Substitutions in an antibody Fv directed at a Gordonvirus helix-turn-helix protein

The target was a helix-turn-helix DNA-binding domain protein from Gordonvirus, possibly represented here by a single domain. The site comprised a helical face rich in charged residues, neighbouring strands and the loops around them.

Target sequence: MGKSSPTKLQLKHIPNHKLLAIMHQFQEHSRNDTVHFSVLKLWLCPPIPEKLLLRKLQTLEDKRWIESYGPAGRLYRAVIR

Starting Fv sequences: VH: QVQLQESGPGLVKPSETLSLTCTVSGFLVKDYSWHWVRQAPGKGLEWLGVIELLGNAYYNTPFTSRLTISVDTSKNQFSLKLSSVTAADTAVYYCARDSGTSLAHWGQGTLVTVSS VL: EIVLTQSPDFQSVTPKEKVTITCRASQSVSYDLHWYQQKPDQSPKLLIKHADDLESGIPSRFSGSGSGTDFTLTINSLEAEDAATYYCQQYYSDTLTFGQGTKLEIK

Modelled complex:
Amino acid sequence: MGKSSPTKLQLKHIPNHKLLAIMHQFQEHSRNDTVHFSVLKLWLCPPIPEKLLLRKLQTLEDKRWIESYGPAGRLYRAVIR
Amino acid sequence: QVQLQESGPGLVKPSETLSLTCTVSGFLVKDYSWHWVRQAPGKGLEWLGVIELLGNAYYNTPFTSRLTISVDTSKNQFSLKLSSVTAADTAVYYCARDSGTSLAHWGQGTLVTVSS
Amino acid sequence: EIVLTQSPDFQSVTPKEKVTITCRASQSVSYDLHWYQQKPDQSPKLLIKHADDLESGIPSRFSGSGSGTDFTLTINSLEAEDAATYYCQQYYSDTLTFGQGTKLEIK
């Protein structure tokens, strides 16, 4: 695969800016500039508890830093850098 | 202060089209995804469908052939059309804003009765 | 489609008692399970999101727990104003579904 493959995170939590960076990296390899929740889950959980990932995504969406699309809102796009 | 308000005719004849509009204040309709949910008298909540930011709509399976959800960004509204209604479509209809996978903002609901 | 089955359907309870309502999903929804309160002639009100995350403004006597297929809503020390119908909801699959509801009445 090309450069920019995301590094698997080993922490039990994730800072907002790191999650945004990971999302942007996956978006660059996607057809629609999005990343599916299942990809984020696979890459981050474990060690991040899935519940924490869900809460973090909700927080970023509430801040309007990410948007969600598609069935069940499972396609995400980070809209700020 | 976010407000959602359903509006439309309270009485619809069988076989006709039920048409409702949700007027949104406090948010731009173009910035979120929006749901319709209904509740038959004395019954539980039933999800009808959602329209997302790109304009794609997704419908609950029983309604795929009869239901259309659309957005009018100039009026800051989204709408529901349900064709070929019967008495089984009598319900309180709610609009709601998508909040991730939950629904944190709801309209007051509007009763639609399908009767001759 | 993921079916959510609540228990009990109805419960008459005394103020100050602990109330437990369960929601069972027909297949795993992970933590994507939310709880709503609906009082007569009102729209539903979100109480808890993602199984156990209490929504802002909701009294701390409400709590949630569970993951996968089995979830619980708990009301510690019931208040008279808590008489309502409670629904669980998932949107883990492409079809959003609600449980059938649990009606709480105050003795």

All structures described below, and every gain, loss or tie, were estimated by computation rather than measured. The prefixes H: and L: mark the binder's heavy and light chains, and unprefixed residues belong to the target. Numbering is sequential along each chain and follows no antibody scheme. Each variant was made from, and compared with, the best design at that point, termed the parent sequence.

In the starting model, H:Asp31 formed a salt bridge with Arg64, while CDR-H2 lay across Glu67, Tyr69, Gly70 and Pro71. In the light chain, L:Asp52 and L:Asp53 met the helical Lys51 and Arg55, and L:Asp32 paired with Arg74.

The first variant, H:Gly100 to Leu in CDR-H3, was inferior by the score. The glycine had only grazed Gln58 and Glu61 on the target helix. The variant could not be placed reliably on the target, so its contacts offered no explanation.

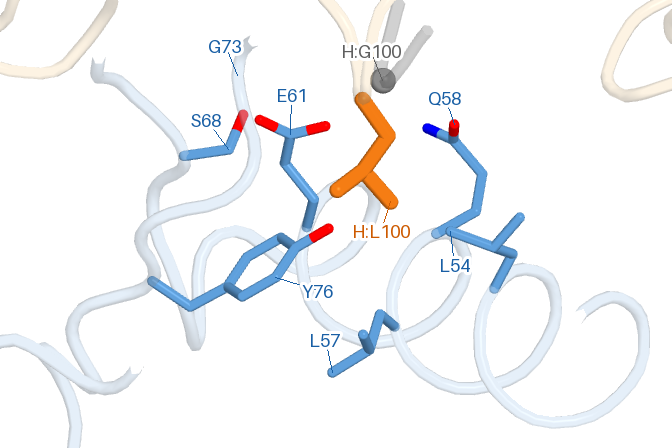
H:Gly100 to Leu near Leu57, Gln58 and Glu61, with the old side chain in gray, the new one in orange and target residues in blue. Here and below, any dashes link polar atoms that lie close in one sampled model; the text follows the consensus of the predictions, so the two can differ.

Combining H:Glu52 to Asp in CDR-H2 with L:Tyr91 to Ser in CDR-L3 also gave an inferior score. The glutamate had rested against Tyr69 and hydrogen-bonded to the Gly70 backbone, while the tyrosine had touched Ala72 and bonded to its backbone. No dependable binding geometry emerged, and the two effects could not be separated.

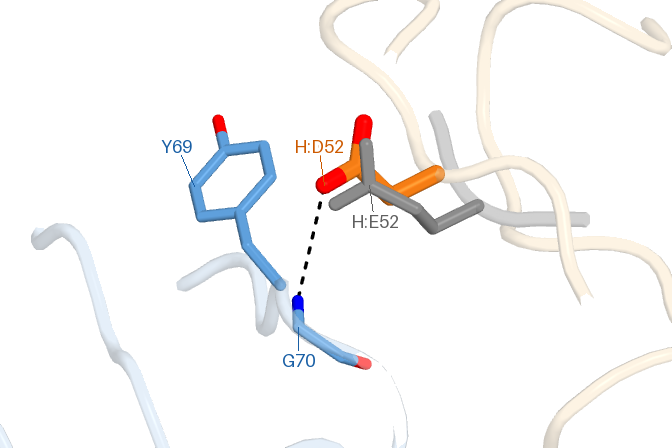
H:Glu52 to Asp beside target Tyr69 and Gly70.

L:Tyr91 to Ser alone was inferior as well. The complex was again uncertain, but the result suggested that this parent sequence relied on the tyrosine's hold on Ala72.

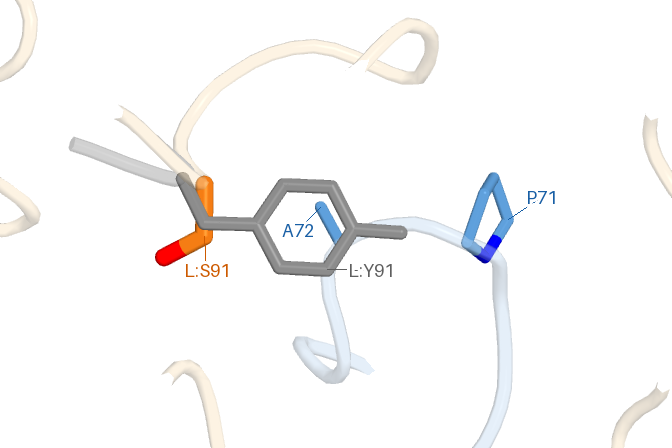
L:Tyr91 to Ser beside target Pro71 and Ala72.

H:Thr101 to His, in CDR-H3, was superior by the score and was carried forward. Whereas threonine had only skimmed Gln58, Ala72 and Arg74, histidine lay against Ala72 and hydrogen-bonded to its backbone. Elsewhere, H:Tyr32 gained a bond to the Asp62 backbone, H:Arg97 a salt bridge with Asp62, and H:Ser99 a bond to Gln58. The larger polar ring may have helped to seat the whole loop.

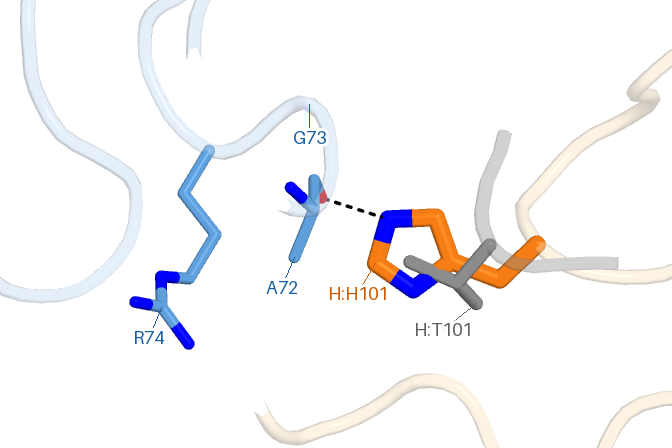
H:Thr101 to His with target Ala72, Gly73 and Arg74.

H:Leu54 to Arg, in CDR-H2, proved superior and entered the parent sequence. Arginine preserved the contact with Tyr69 and reached the backbone of Asn32 to make a hydrogen bond. That bond apparently outweighed any repulsion from the nearby Arg77.

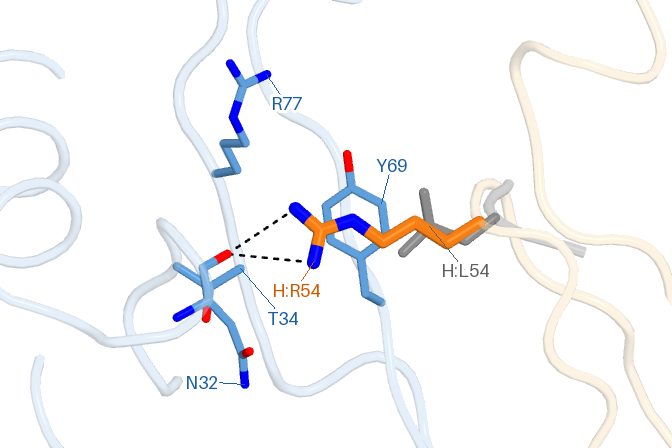
H:Leu54 to Arg among target Asn32, Tyr69 and Arg77.

The charge reversal H:Asp98 to Arg, in CDR-H3, was superior by the score and was retained. The aspartate had made no persistent contact and, in the starting model, had sat near the similarly charged Glu61. Arginine hydrogen-bonded to Ser68 and lay against Gly73. H:His101 exchanged its bond to Ala72 for one to Tyr76, while the H:Arg97 salt bridge and a backbone bond from H:Ser99 to Gln58 disappeared. Greater reach and a more suitable charge probably compensated for these losses.

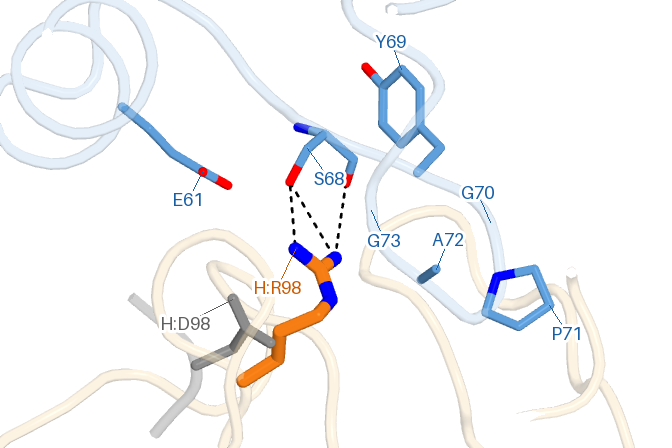
H:Asp98 to Arg with target Glu61 and the stretch from Ser68 to Gly73.

H:His101 to Leu together with L:Tyr92 to Glu, in CDR-L3, left the score essentially unchanged, and neither was kept. Leucine gave up hydrogen bonds to Tyr76 and the Gly73 backbone and leaned on Arg74 instead. The glutamate turned a marginal contact with Arg74 into a salt bridge, and L:His50 gained a bond to Gln58. The gains and losses may have cancelled.

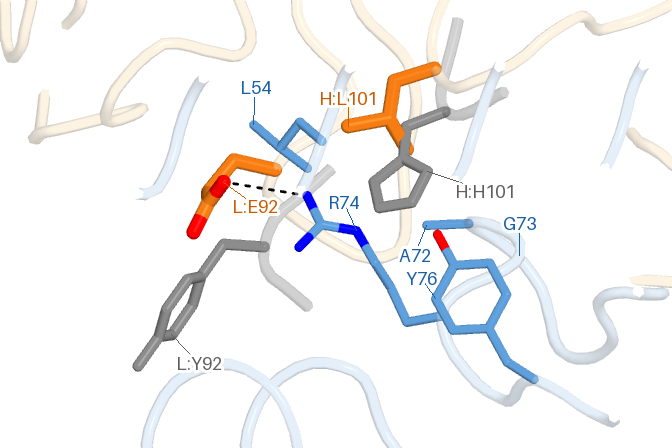
H:His101 to Leu and L:Tyr92 to Glu around target Gly73, Arg74 and Tyr76.

On its own, H:Glu52 to Asp was comparable to the parent sequence, which kept its glutamate. The shorter acid maintained both the Tyr69 contact and the bond to the Gly70 backbone, suggesting that either length could position the carboxylate.

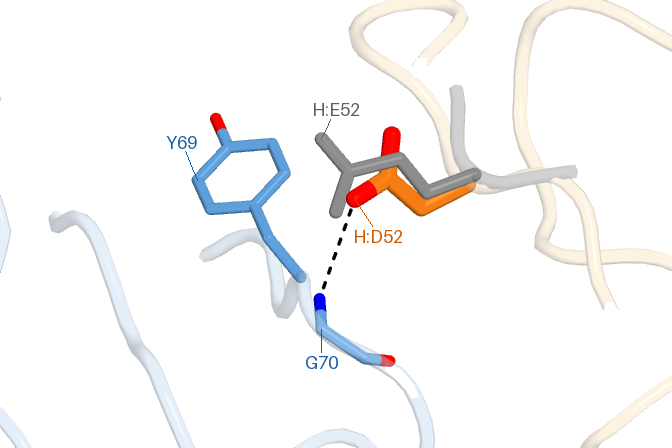
H:Glu52 to Asp next to target Tyr69 and Gly70.

L:Leu96 to Asp, in CDR-L3, was inferior by the score. Leucine had covered Ala72, whereas aspartate found no lasting partner, and a regained backbone bond from H:Ser99 to Gln58 did not make up the difference. A charge is costly to withdraw from water, and the alanine's methyl group presumably offered nothing in return.

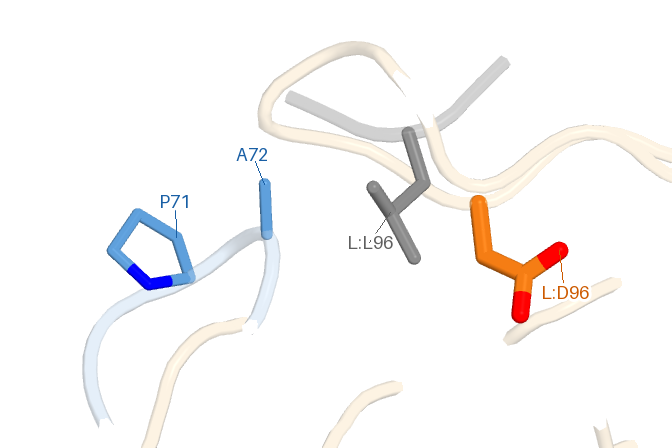
L:Leu96 to Asp near target Pro71 and Ala72.

Changing H:Tyr32 to Leu in CDR-H1 produced an inferior variant. The tyrosine had only brushed Arg64, but leucine made no stable contact, and the adjacent H:Asp31 lost its packing against that arginine. The ring may therefore have served to position its neighbour.

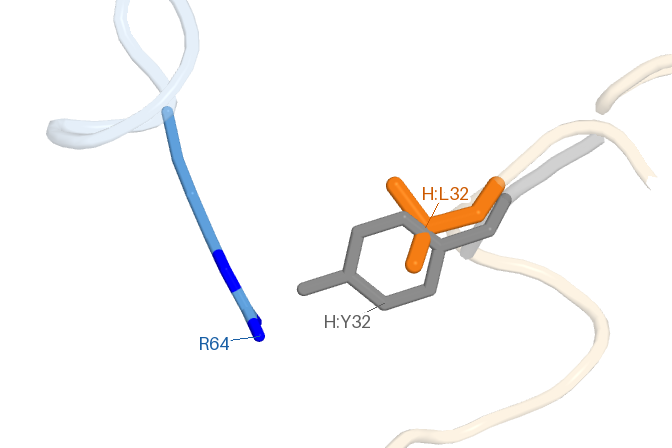
H:Tyr32 to Leu beside target Arg64.

H:Glu52 to Asp with H:His101 to Ser scored about level with the parent sequence and was not adopted. Aspartate held the Gly70 bond but no longer lay against Tyr69, and serine lost the histidine's bonds to Gly73 and Tyr76. The contacts did not explain the tie, although it implied that the histidine was dispensable in this background.

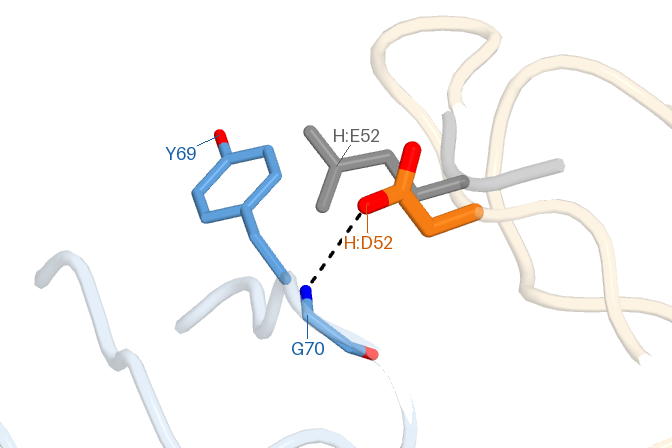
H:Glu52 to Asp shown with target Tyr69 and Gly70.

H:Glu52 to Leu was markedly inferior by the score, and no reliable arrangement of the complex was obtained. A leucine side chain cannot accept a hydrogen bond from the Gly70 backbone. Given that aspartate had been tolerated, loss of this bond was the likely cause.

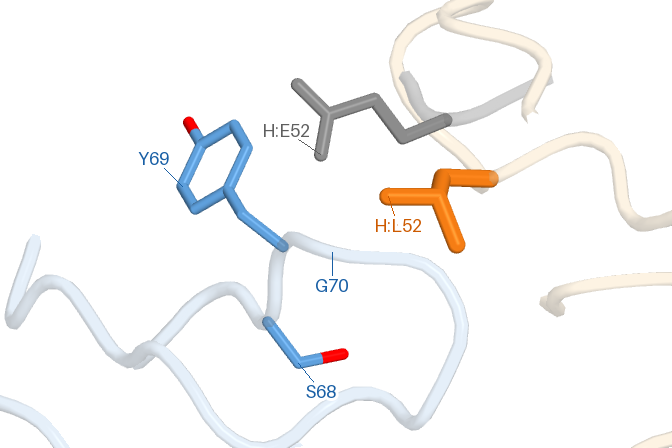
H:Glu52 to Leu near target Ser68, Tyr69 and Gly70.

The pair H:Asp31 to Tyr, in CDR-H1, and H:Glu52 to Met was also far inferior. Tyrosine still touched Arg64 but could not form the salt bridge. Methionine lay against Gly70 and Pro71 without the backbone bond, and H:Tyr58 lost contact with Gly70. Packing seemed a poor replacement for polar interactions, though the share of each substitution was unresolved.

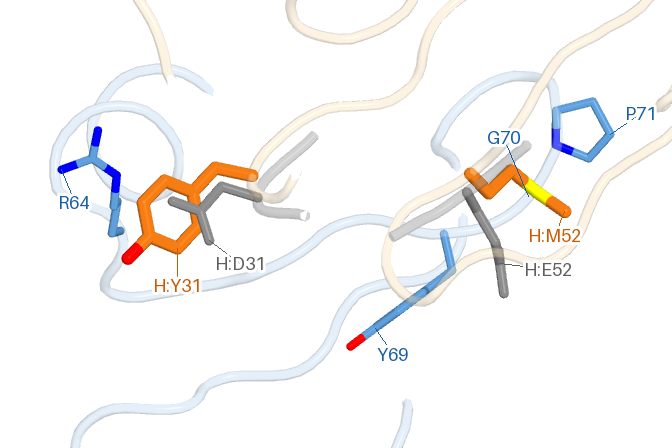
H:Glu52 to Met and H:Asp31 to Tyr with target Arg64, Tyr69, Gly70 and Pro71.

H:Gly100 to Leu combined with L:Tyr92 to Trp was superior by the score, and both passed into the parent sequence. Glycine had offered only a backbone bond to Gln58, whereas leucine settled against Leu57, Gln58 and Glu61 and bonded to Glu61 through its own backbone. Tryptophan reached Phe37, and its backbone bonded to Arg74, which the tyrosine had scarcely met. H:Arg98 meanwhile shifted its bond from Ser68 to the Gly70 backbone. Since the same leucine had been unfavourable in the starting design, the gain could have reflected the tryptophan, the remodelled CDR-H3 around the leucine, or both.

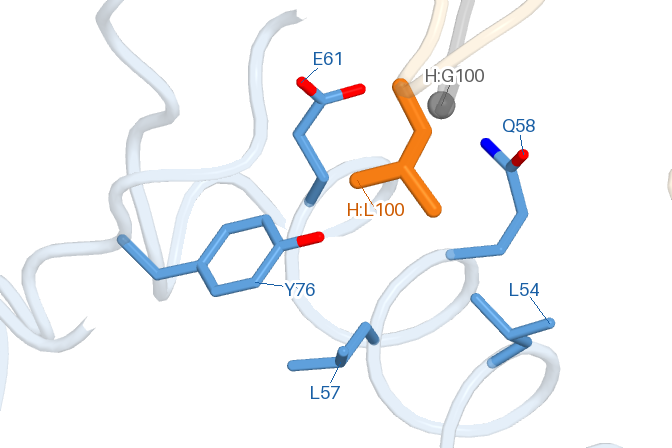
H:Gly100 to Leu among target Leu57, Gln58, Glu61 and Tyr76.

H:Arg98 to Tyr with L:Ser30 to Lys, in CDR-L1, was inferior by a wide margin. Tyrosine touched Gly73 but lost the bond to Gly70, and lysine abandoned the serine's bond to Glu50 without forming a salt bridge. Surrounding contacts were reshuffled, with H:Leu100 exchanging Glu61 for Leu54 and L:Tyr31 parting from Glu50. Either lost hydrogen bond could have contributed to the decline.

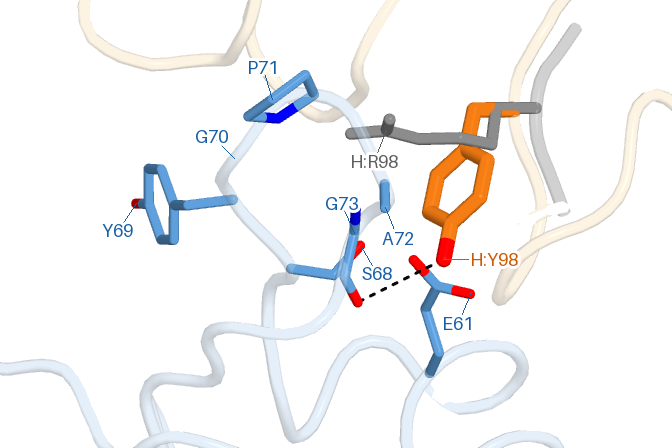
H:Arg98 to Tyr near target Ser68, Gly70 and Gly73.

L:Tyr91 to Ser, applied to the current parent sequence, was superior and was kept. The tyrosine had contacted Pro71, Ala72 and Arg74, while serine made only glancing contact with the latter two. However, H:Arg98 gained bonds to Ser68 and the Pro71 backbone, and H:Val50 closed onto Pro71, although H:His101 left Arg74. The smaller residue may have freed the Pro71 backbone, previously bonded to the tyrosine, for H:Arg98. This would fit the opposite outcome in the starting design, which lacked that arginine.

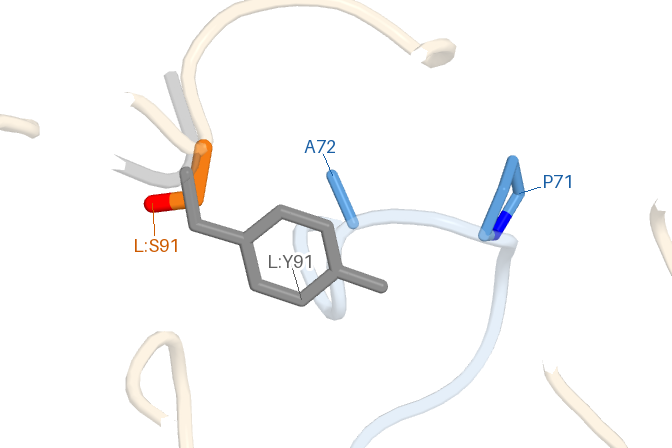
L:Tyr91 to Ser shown with target Pro71 and Ala72.

With H:Leu100 to Arg, the score was greatly inferior. Arginine stayed against Gln58 and formed a salt bridge with Asp62, and L:His50 gained a bond to Gln58, but the leucine's contacts with Leu57, Glu61 and Tyr76 vanished. H:Arg98 also lost its hold on Gly70, Pro71 and Ala72. The new charge pair apparently drew CDR-H3 out of a better fit.

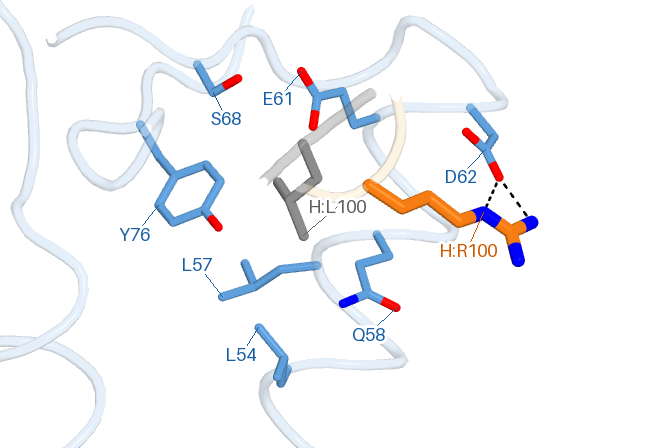
H:Leu100 to Arg among target Leu57, Gln58, Glu61, Asp62 and Tyr76.

L:Asp94 to Asn, in CDR-L3, was neutral by the score and was not retained. Both side chains rested on Pro71, so the charge seemed to matter little there.

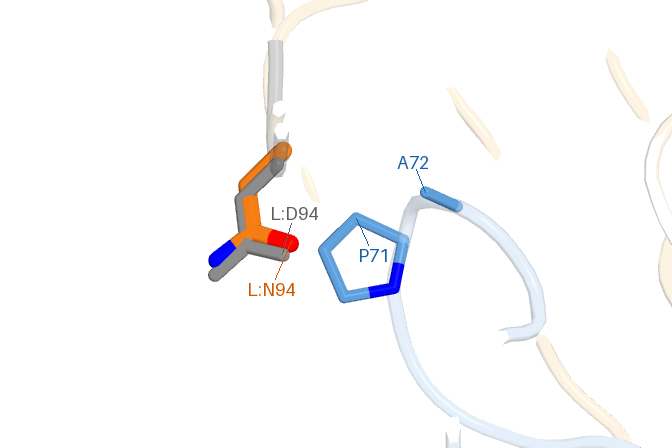
L:Asp94 to Asn beside target Pro71 and Ala72.

The best design overall carried H:Leu54 to Arg, H:Asp98 to Arg, H:Gly100 to Leu, H:Thr101 to His, L:Tyr91 to Ser and L:Tyr92 to Trp. It was far superior to the starting design by the score, and its interface was predicted with confidence.

Final Fv sequences: VH: QVQLQESGPGLVKPSETLSLTCTVSGFLVKDYSWHWVRQAPGKGLEWLGVIELRGNAYYNTPFTSRLTISVDTSKNQFSLKLSSVTAADTAVYYCARRSLHSLAHWGQGTLVTVSS VL: EIVLTQSPDFQSVTPKEKVTITCRASQSVSYDLHWYQQKPDQSPKLLIKHADDLESGIPSRFSGSGSGTDFTLTINSLEAEDAATYYCQQSWSDTLTFGQGTKLEIK

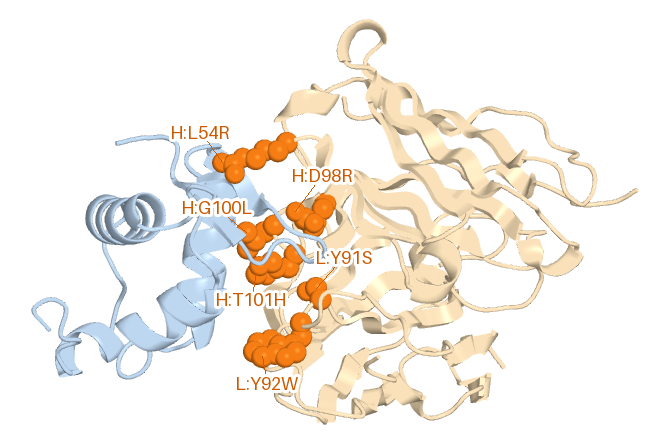
The whole final complex, with the target in pale blue, the binder in pale orange and side chains that differ from the start as orange spheres.

Taken together, the predictions favoured a binder that hydrogen-bonded to the target backbone around Gly70 and Pro71, using an acid of either length at H:52 and arginine at H:98. They also favoured arginine at H:54 to reach Asn32, a nonpolar residue at L:96 over Ala72, and tyrosine over leucine at H:32. Histidine improved on threonine at H:101, although later variants tolerated its replacement. Acids at H:31, L:32, L:52 and L:53 matched the target's Arg64, Arg74, Lys51 and Arg55 in the models, but none was varied alone.

Other preferences depended on context. Leucine at H:100 against the helix, accompanied by tryptophan at L:92, and a small residue at L:91 were favoured in designs that already carried H:Arg98 and H:His101, whereas the leucine and the serine were each unfavourable at the start. The predictions argued against a nonpolar side chain at H:52, an acid at L:96, tyrosine at H:98 together with lysine at L:30, and arginine at H:100, where a new salt bridge came at the expense of packing and backbone hydrogen bonds.